The target is ribosomal RNA small subunit methyltransferase D from Alphaproteobacteria.

Target sequence: MVSIIGGKNKKTKIEVPKELVRPTSSKKRESIFSILESTSLKNNNNIYKDQFFLDLFAGTGALGLEAISRGAKFCYFFESSEKVINILKNNCIKICKNNNFQIIKEDLNKSNFSIIINSISVIFIDPPYEMNVIANILKSLLKNNLISKKTIIVAECEINTVIEVPTCLNVFNEKFYGKTKILFIKKTN

Starting nanobody (VHH), numbered sequentially along the chain: QLQLVETGGGLVKPGGSLRLSCVVSGFTFDDSVMAWVRQAPGKELEWVSSIFPDLGATRYEDSVKGRFTISTDNAKNTLYLQMSSLKPEDTAVYYCARRDIIYPNRTYWGQGTQVTVSS

Modelled complex:
């Protein structure tokens, strides 16, 4: 079980599959959202109010549901696994209203993101460790015009993974958690 | 082909009760959110209640909490709204609506059924 850290659903527990879950550090999630909120404050923006979030490897939905709890208008949750989709559905129903989420059961390799018609405030990319796909996903997001100047991308990978970030994107922050790292990416000015 | 048909509206005195039904064809209730939405004369659409039929999770607008009960009979593909302690301000056309939470598509609406609460 994993708990929502902040917002109106603080301390609400969400379901996780036993065999597929390493304990996700609430420290990581707290750090991610602290950095997102700090960046928003400096830009005199609210990253949540009237804003859309994208959780590309949603899993249990922990990242996207945290954003909903903190006031995001809407979150898209991409998940292709039949096993995981029912857990994600239950967690979304527990946290979300009837109209502030959409699950998208698609393989990201085959997606053109046609359902997404709103500009996106934050994109979470947290693939399984054995998948080395972040660079290709960044290219796909650019091709499909999902990254604006205000969009922040949050990507998690193994600490030694080298990611070829497209030249129009820039890593502006990086945090390390044992064997993993988290990259904060935005459009280059 | 998805179709939603409401019945059970009518004229009722204040304090009375009605049960609205919405028979749904063309899909199963799995992965749906079902809703009742109403429109009073000269007013905008107002969300009343929602249910996630697979899990039975329900939601209510504040002014109807404790008076209205949303439910489903999945075997009959039917959505219900049990209305009690009806007030004149509950007078409206009541619509049934459906959205899929896993396979994104547009919201589908029924034709509506009139509820009138009057002495």
């Amino acid at each position: 079980m994993v708990s929502i850290i902040g917002g109106k659903n603080k301390k609400t527990k969400i379901e996780v599959p036993k065999e597929l879950v390493r304990p996700t550090s609430s420290k990581k999630r707290e750090s991610i959202f602290s950095i997102l909120e700090s960046t928003s404050l400096k830009n005199n923006n609210n990253i949540y109010k009237d804003q859309f979030f994208l959780d590309l490897f949603a899993g249990t939905g922990a990242l996207g549901l945290e954003a909903i709890s903190r006031g995001a208008k809407f979150c898209y949750f991409f998940e292709s696994s039949e096993k995981v989709i029912n857990i994600l559905k239950n967690n979304c129903i527990k946290i979300c209203k009837n109209n502030n989420f959409q699950i998208i059961k698609e393989d990201l390799n085959k997606s053109n993101f046609s359902i997404i018609i709103n500009s996106i405030s934050v994109i979470f990319i947290d693939p399984p460790y054995e998948m080395n796909v972040i660079a290709n996903i960044l290219k796909s997001l650019l091709k499909n015009n999902l990254i604006s100047k205000k969009t922040i991308i949050v990507a998690e990978c193994e600490i030694n993974t080298v990611i070829e970030v497209p030249t129009c994107l820039n890593v502006f922050n990086e945090k390390f958690y044992g064997k993993t790292k988290i990259l904060f990416i935005k459009k280059t000015n | 082909q998805l179709q939603l048909v409401e019945t059970g509206g009518g004229l009722v005195k204040p304090g009375g009760s009605l049960r609205l039904s919405c028979v749904v064809s063309g899909f199963t209730f799995d992965d749906s959110v079902m809703a009742w939405v109403r429109q009073a004369p000269g007013k905008e659409l107002e969300w009343v209640s929602s249910i996630f039929p697979d899990l039975g999770a329900t939601r209510y607008e504040d002014s109807v909490k404790g008076r209205f009960t949303i439910s489903t009979d999945n075997a009959k593909n039917t959505l219900y709204l049990q209305m009690s302690s009806l007030k004149p301000e509950d007078t409206a056309v009541y619509y049934c609506a459906r959205r899929d939470i896993i396979y994104p598509n547009r919201t589908y609406w029924g034709q509506g059924t009139q509820v009138t609460v009057s002495s």

All structures described here, and every gain, loss or lack of change in binding, are computed estimates and have not been measured.

The first variant makes the replacement D54E in the starting design, which serves as the initial reference. Binder D54, in CDR2, forms a salt bridge with target K89. Predicted binding is essentially unchanged, and the reference keeps D54. The glutamate makes the same salt bridge, and binder framework residue W47 gains a contact with target N98. The flexible lysine can probably meet a carboxylate at either length.

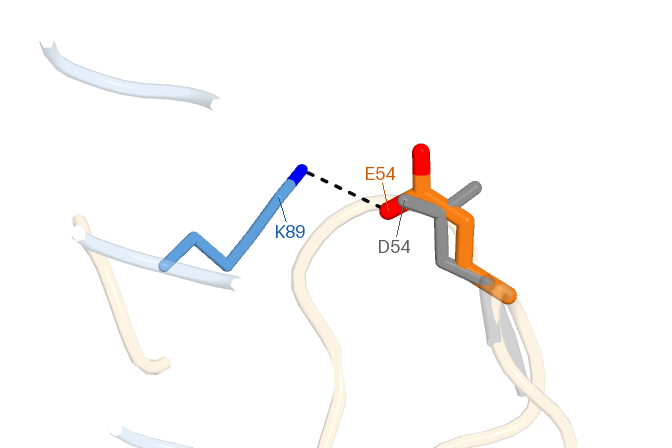
D54E beside target K89, with the old side chain in gray, the new one in orange and the target in blue. The close-ups each come from a single predicted structure, whose polar contacts are dashed; the description keeps to bonds found in a majority of the models.

D31N removes the charge from a CDR1 aspartate that also forms a salt bridge with target K89. Predicted binding is improved, and this variant becomes the reference. N31 hydrogen-bonds to the lysine, and binder W47 again settles against target N98, a contact that brought no evident gain with D54E. Since binder D54 already pairs with the lysine, a neutral amide may suit the site better than a second acid, being less costly to remove from water.

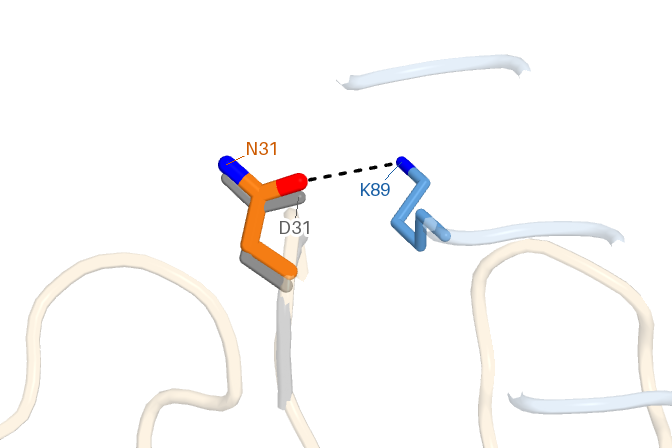
D31N beside target K89.

I102E alters a CDR3 isoleucine that lies against target I85, K89, I103 and K105 and shares a backbone hydrogen bond with that last lysine. The replacement greatly reduces predicted binding and is not kept. No reliable bound arrangement emerges, so the new contacts are unknown. A likely cause is that a carboxylate fits poorly among isoleucines and the hydrocarbon stems of lysines, despite the positive charges nearby.

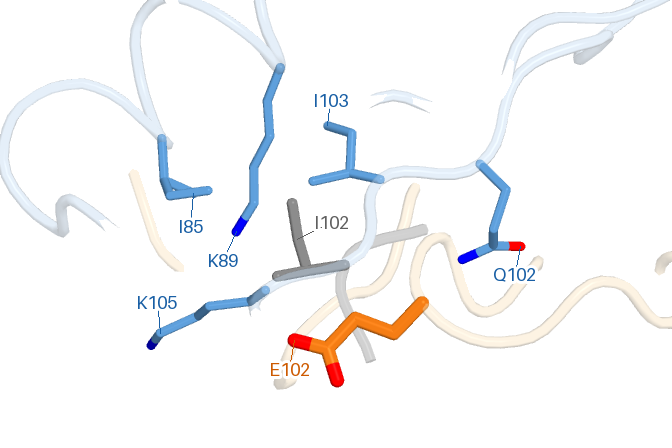
I102E with target I85, K89, Q102, I103 and K105.

Further along CDR3, P104S replaces a proline that rests on target Q102, I104 and I115. Predicted binding is reduced, so the proline stays. Serine only grazes target Q102, and a new contact between binder N105 and target I115 does not make up the difference. The loss may reflect both the missing nonpolar ring and the looser backbone that serine allows.

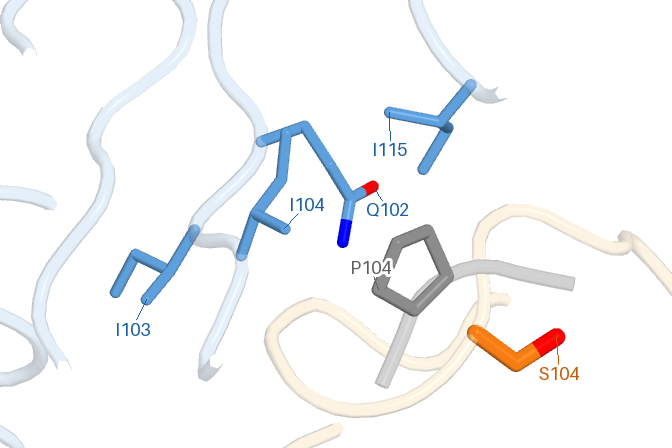
P104S with target Q102, I103, I104 and I115.

L55D/D100E changes two loops at once. Binder L55, in CDR2, sits against target N90 and I93, while binder D100, in CDR3, hydrogen-bonds through its backbone to target Q102. Predicted binding is sharply reduced, and neither replacement is carried forward. The variant cannot be placed on the target with confidence. Putting a charge against target I93 is a plausible cause, but the longer acid at binder position 100 could also disturb CDR3, and the two effects cannot be separated.

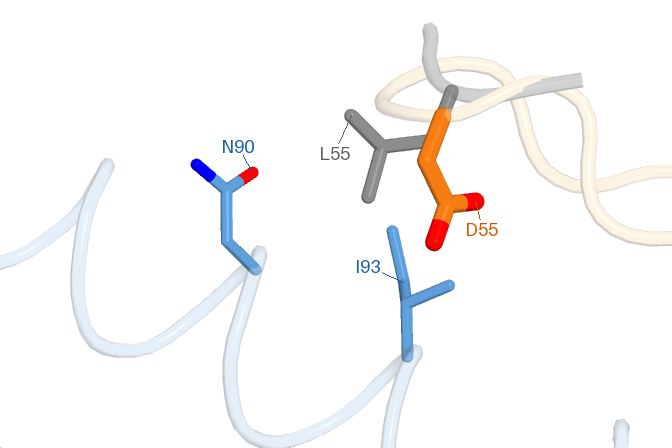
L55D with target N90 and I93, the variant overlaid on the reference pose.

In N31D/R59Y, the old binder residues are N31, hydrogen-bonded to target K89, and R59 of CDR2, hydrogen-bonded to the backbone of target I93 and C96. The pair reduces predicted binding, and the reference stands. D31 regains its salt bridge. Y59 bonds to the backbone of target I93 and leans on target K97, but lacks the bond to target C96. Because N31D undoes an earlier gain, it could explain the decline alone, which leaves the effect of the tyrosine uncertain.

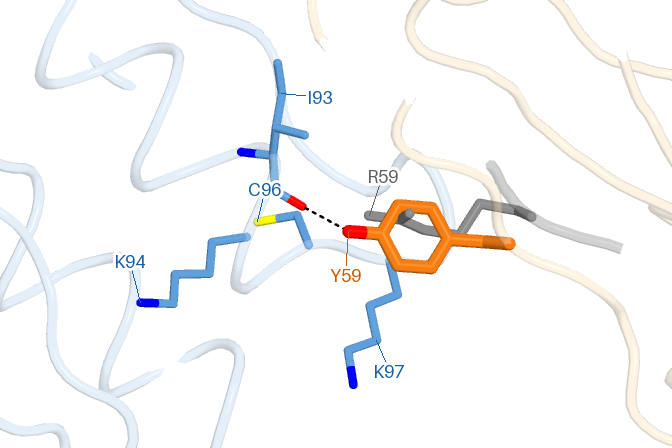
R59Y with target I93, K94, C96 and K97.

P104I puts a branched hydrophobic residue in place of the CDR3 proline that contacts target Q102, I104 and I115. Predicted binding is reduced, and the replacement is dropped. The isoleucine scarcely reaches target Q102, while binder N105 picks up contacts with target Q102 and I115. With both a polar and a nonpolar substitute falling short, proline's value probably lies in the shape it gives the loop.

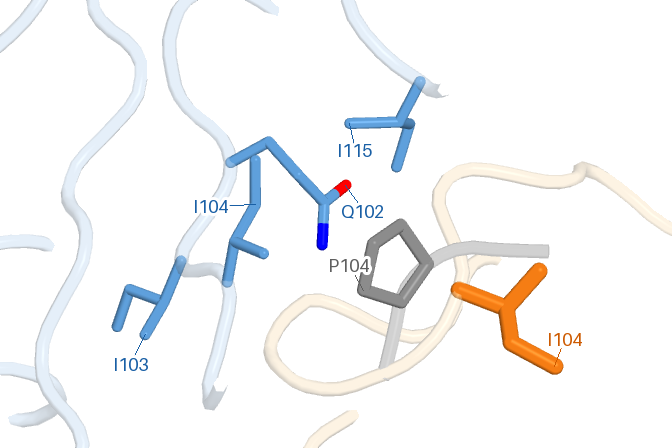
P104I with target Q102, I103, I104 and I115.

D100Y introduces an aromatic ring at the CDR3 position whose backbone hydrogen-bonds to target Q102. The result is a large reduction in predicted binding, so D100 remains. Tyrosine makes only marginal contact with that glutamine, and the effects spread along the loop. Binder R99 loses its bond to the backbone of target F101, binder Y103 leaves target K105, and binder P104 leaves target Q102. This suggests that the aspartate helps hold CDR3 in shape, or that there is no room for a ring in that conformation.

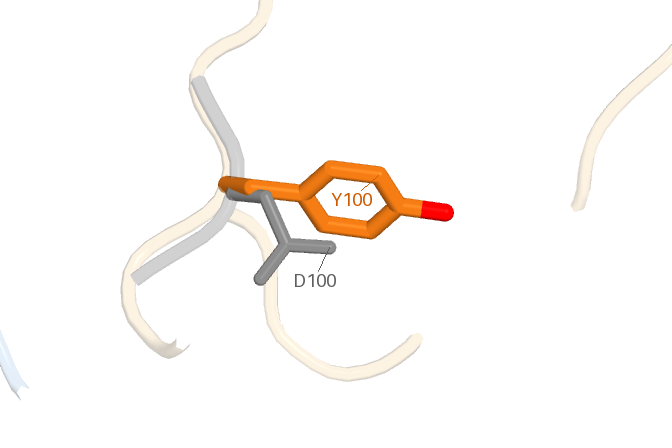
D100Y, with no target residue near enough to be drawn.

L55F enlarges the CDR2 leucine that lies against target N90 and I93. Predicted binding is greatly reduced, and the reference retains leucine. Phenylalanine touches the same two residues, so the contacts do not explain the result. One possibility is that a broad, rigid ring fits this helix surface less well than a smaller aliphatic side chain.

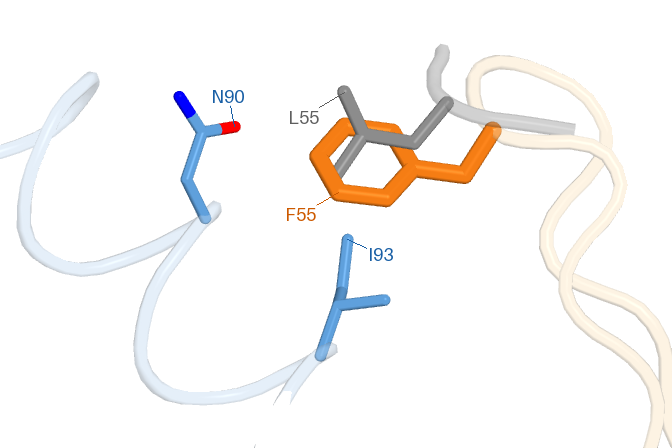
L55F with target N90 and I93.

I102V trims one carbon from the CDR3 isoleucine that contacts target I85, K89, I103 and K105. This improves predicted binding, and the variant becomes the reference, now carrying D31N/I102V. Valine keeps the contact with target I85 and the backbone hydrogen bond with target K105, although its side chain touches less of the target. It may let the two backbones pair with less crowding while preserving the nonpolar character that glutamate lacks.

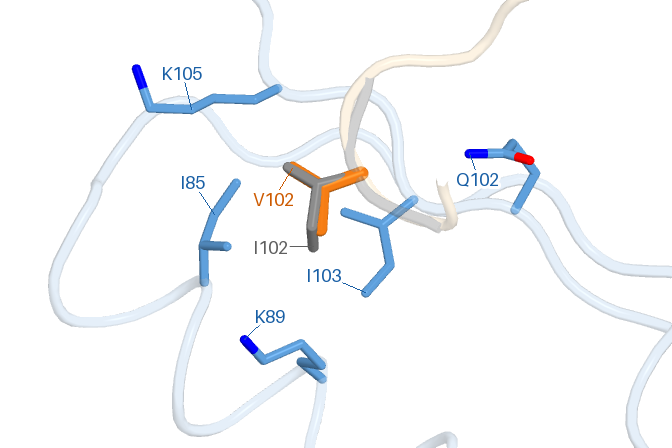
I102V with target I85, K89, Q102, I103 and K105.

R99K/V102A shortens two CDR3 side chains. Binder R99 hydrogen-bonds to target Q102 and to the backbone of target N98 and F101, while binder V102 touches target I85 and pairs with the backbone of target K105. Together the replacements strongly reduce predicted binding, and both are set aside. The modelled complex is too uncertain to assign contacts. Lysine probably cannot reproduce arginine's spread of hydrogen bonds, and alanine may be too short to pack, but the share of each is unknown.

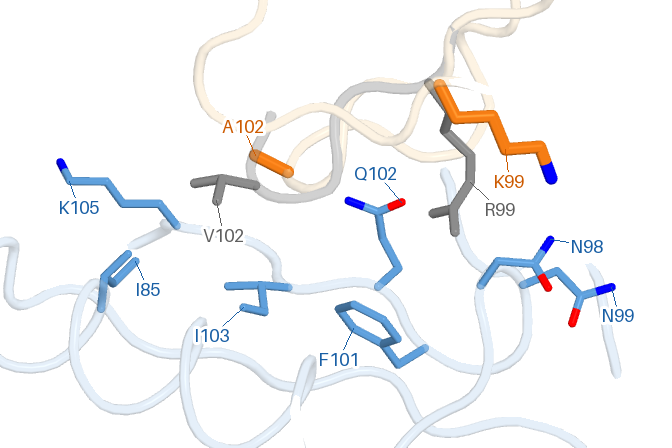
R99K/V102A overlaid on the reference pose, with target I85, N98, N99, F101, Q102, I103 and K105.

Y103G/N105G removes two CDR3 side chains. Binder Y103 rests on target K105, and binder N105 has no consistent target contact. Predicted binding is improved, and both glycines join the reference. The backbone of G103 now hydrogen-bonds to target Q102 and to the backbone of target I103. G105 only brushes target Q102, and binder P104 gives up its contacts with target Q102 and I115. The added freedom seems to let the loop trade side-chain packing for closer backbone pairing with the target strand, though neither glycine can be credited alone.

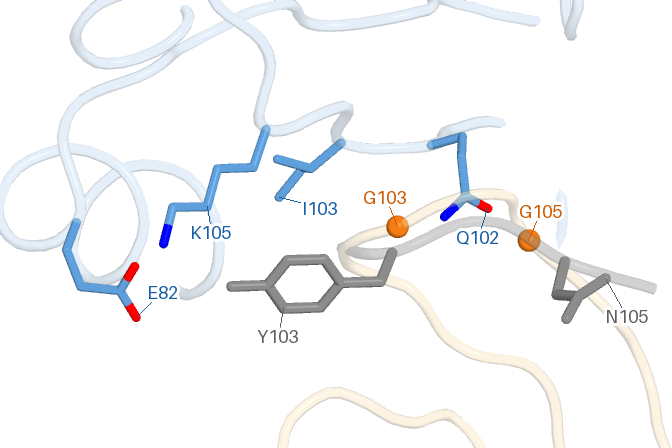
Y103G/N105G with target E82, Q102, I103 and K105.

N31Q/S50T adds a carbon to each of two binder residues: N31, which hydrogen-bonds to target K89, and S50 of CDR2, which touches target N98. Predicted binding is much reduced, and the reference is retained. Q31 makes only glancing contact with target E82 and K89. T50 still meets target N98, but binder F52 no longer does, and binder D54 stops packing against target K89. The longer amide may overshoot its partner, and the threonine methyl may crowd its neighbors. Either or both could be responsible.

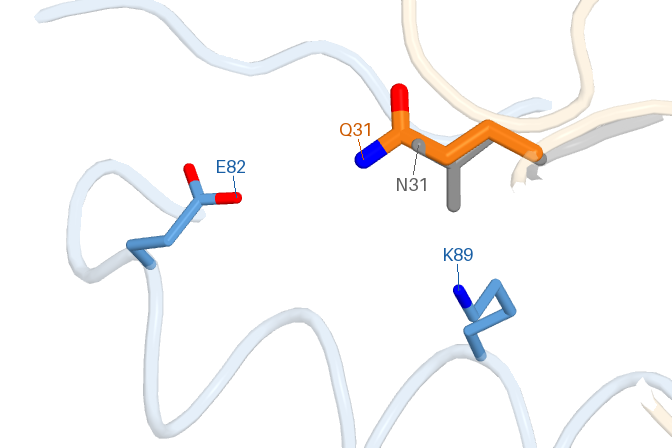
N31Q with target E82 and K89.

R99Y/I101L changes the CDR3 arginine bonded to target N98, F101 and Q102, along with a nearby isoleucine. Binder I101 nestles against target K89, I93 and F101, and its backbone hydrogen-bonds to target Q102 and I103. A large reduction in predicted binding follows, and neither replacement is kept. No dependable pose is obtained. Tyrosine is unlikely to replace the arginine's bonds, and leucine's different branching may spoil the fit, but the pair does not show whether I101L alone is tolerated.

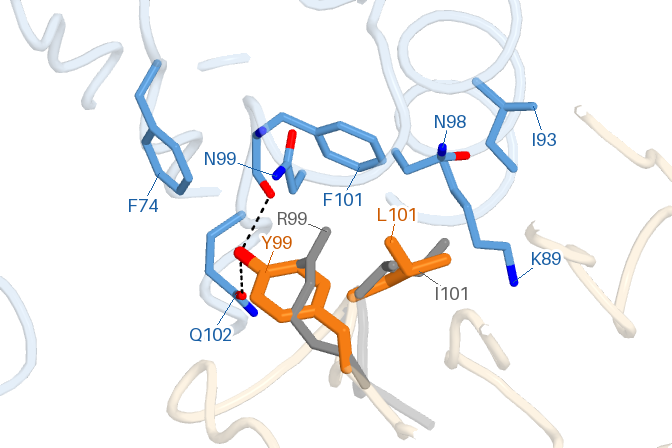
R99Y/I101L with target F74, K89, I93, N98, N99, F101 and Q102.

R99S/G105Q replaces the same arginine, with its bonds to target N98, F101 and Q102, and the CDR3 glycine that skims target Q102. Predicted binding is greatly reduced, leaving the reference as it is. Serine holds no stable contact with the target, whereas Q105 lies against target Q102 and I115. The lost arginine bonds probably outweigh the added packing, although giving up glycine's flexibility may carry its own cost.

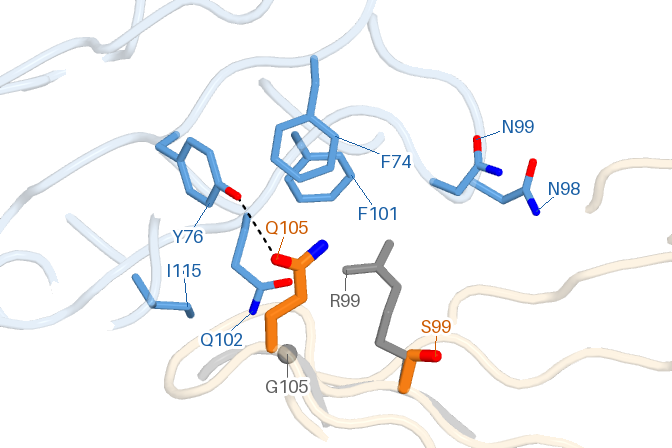
R99S/G105Q with target F74, Y76, N98, N99, F101, Q102 and I115.

R99F changes only that arginine, the hydrogen-bond partner of target N98, F101 and Q102. On its own it severely reduces predicted binding, and R99 stays. Phenylalanine makes faint contact with target N99, and binder S50 and F52 both lose touch with target N98. The arginine therefore appears to secure this target loop against CDR2 as well as supplying its own bonds. A need for its guanidinium group would also fit the variants containing lysine, tyrosine and serine here.

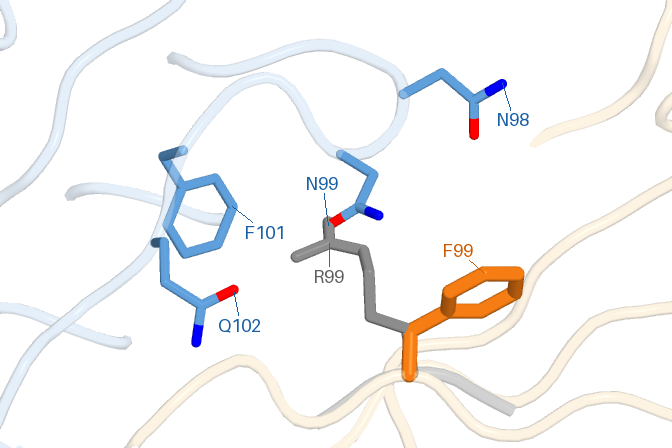
R99F with target N98, N99, F101 and Q102.

The best design overall carries D31N/I102V/Y103G/N105G. Its predicted binding is greatly improved over the starting design, and its interface is modelled with confidence.

Final sequence: QLQLVETGGGLVKPGGSLRLSCVVSGFTFDNSVMAWVRQAPGKELEWVSSIFPDLGATRYEDSVKGRFTISTDNAKNTLYLQMSSLKPEDTAVYYCARRDIVGPGRTYWGQGTQVTVSS

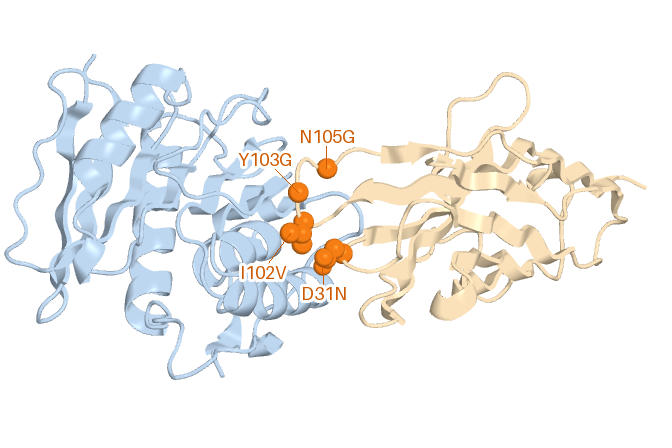
The whole final complex, with the target in pale blue, the binder in pale orange and the side chains that differ from the start as orange spheres.

The predictions favor a binder whose CDR3 backbone runs closely along the target strand at Q102 and I103, hydrogen-bonding through binder positions 100, 101 and 103. Arginine at binder position 99 anchors this stretch to target Q102 and the backbone of target N98 and F101. Binder I101 supplies aliphatic packing against target K89, I93 and F101, and a compact valine at binder position 102 meets target I85 and I103 in the final model. Loop shape appears to matter too: the preferred binder has aspartate at 100, glycines together at 103 and 105, and proline at 104, although the proline is compared with alternatives only before the glycines are present.

Outside CDR3, the predictions favor meeting target K89 with a short neutral amide at binder position 31 and an acid of either length at 54. Binder L55 covers target N90 and I93, and binder R59 bonds to the backbone of target I93 and C96. Binder W47, S50 and F52 gather around target N98, with the phenylalanine also reaching target I93 and F101.

The clearest things to avoid in the binder are the loss of R99, an acid at 102, and aromatic bulk at 55 or 100. L55D/D100E and N31Q/S50T are also strongly disfavored as pairs. Across these variants, predicted binding is best served by compact side chains and close backbone pairing around an intact arginine anchor.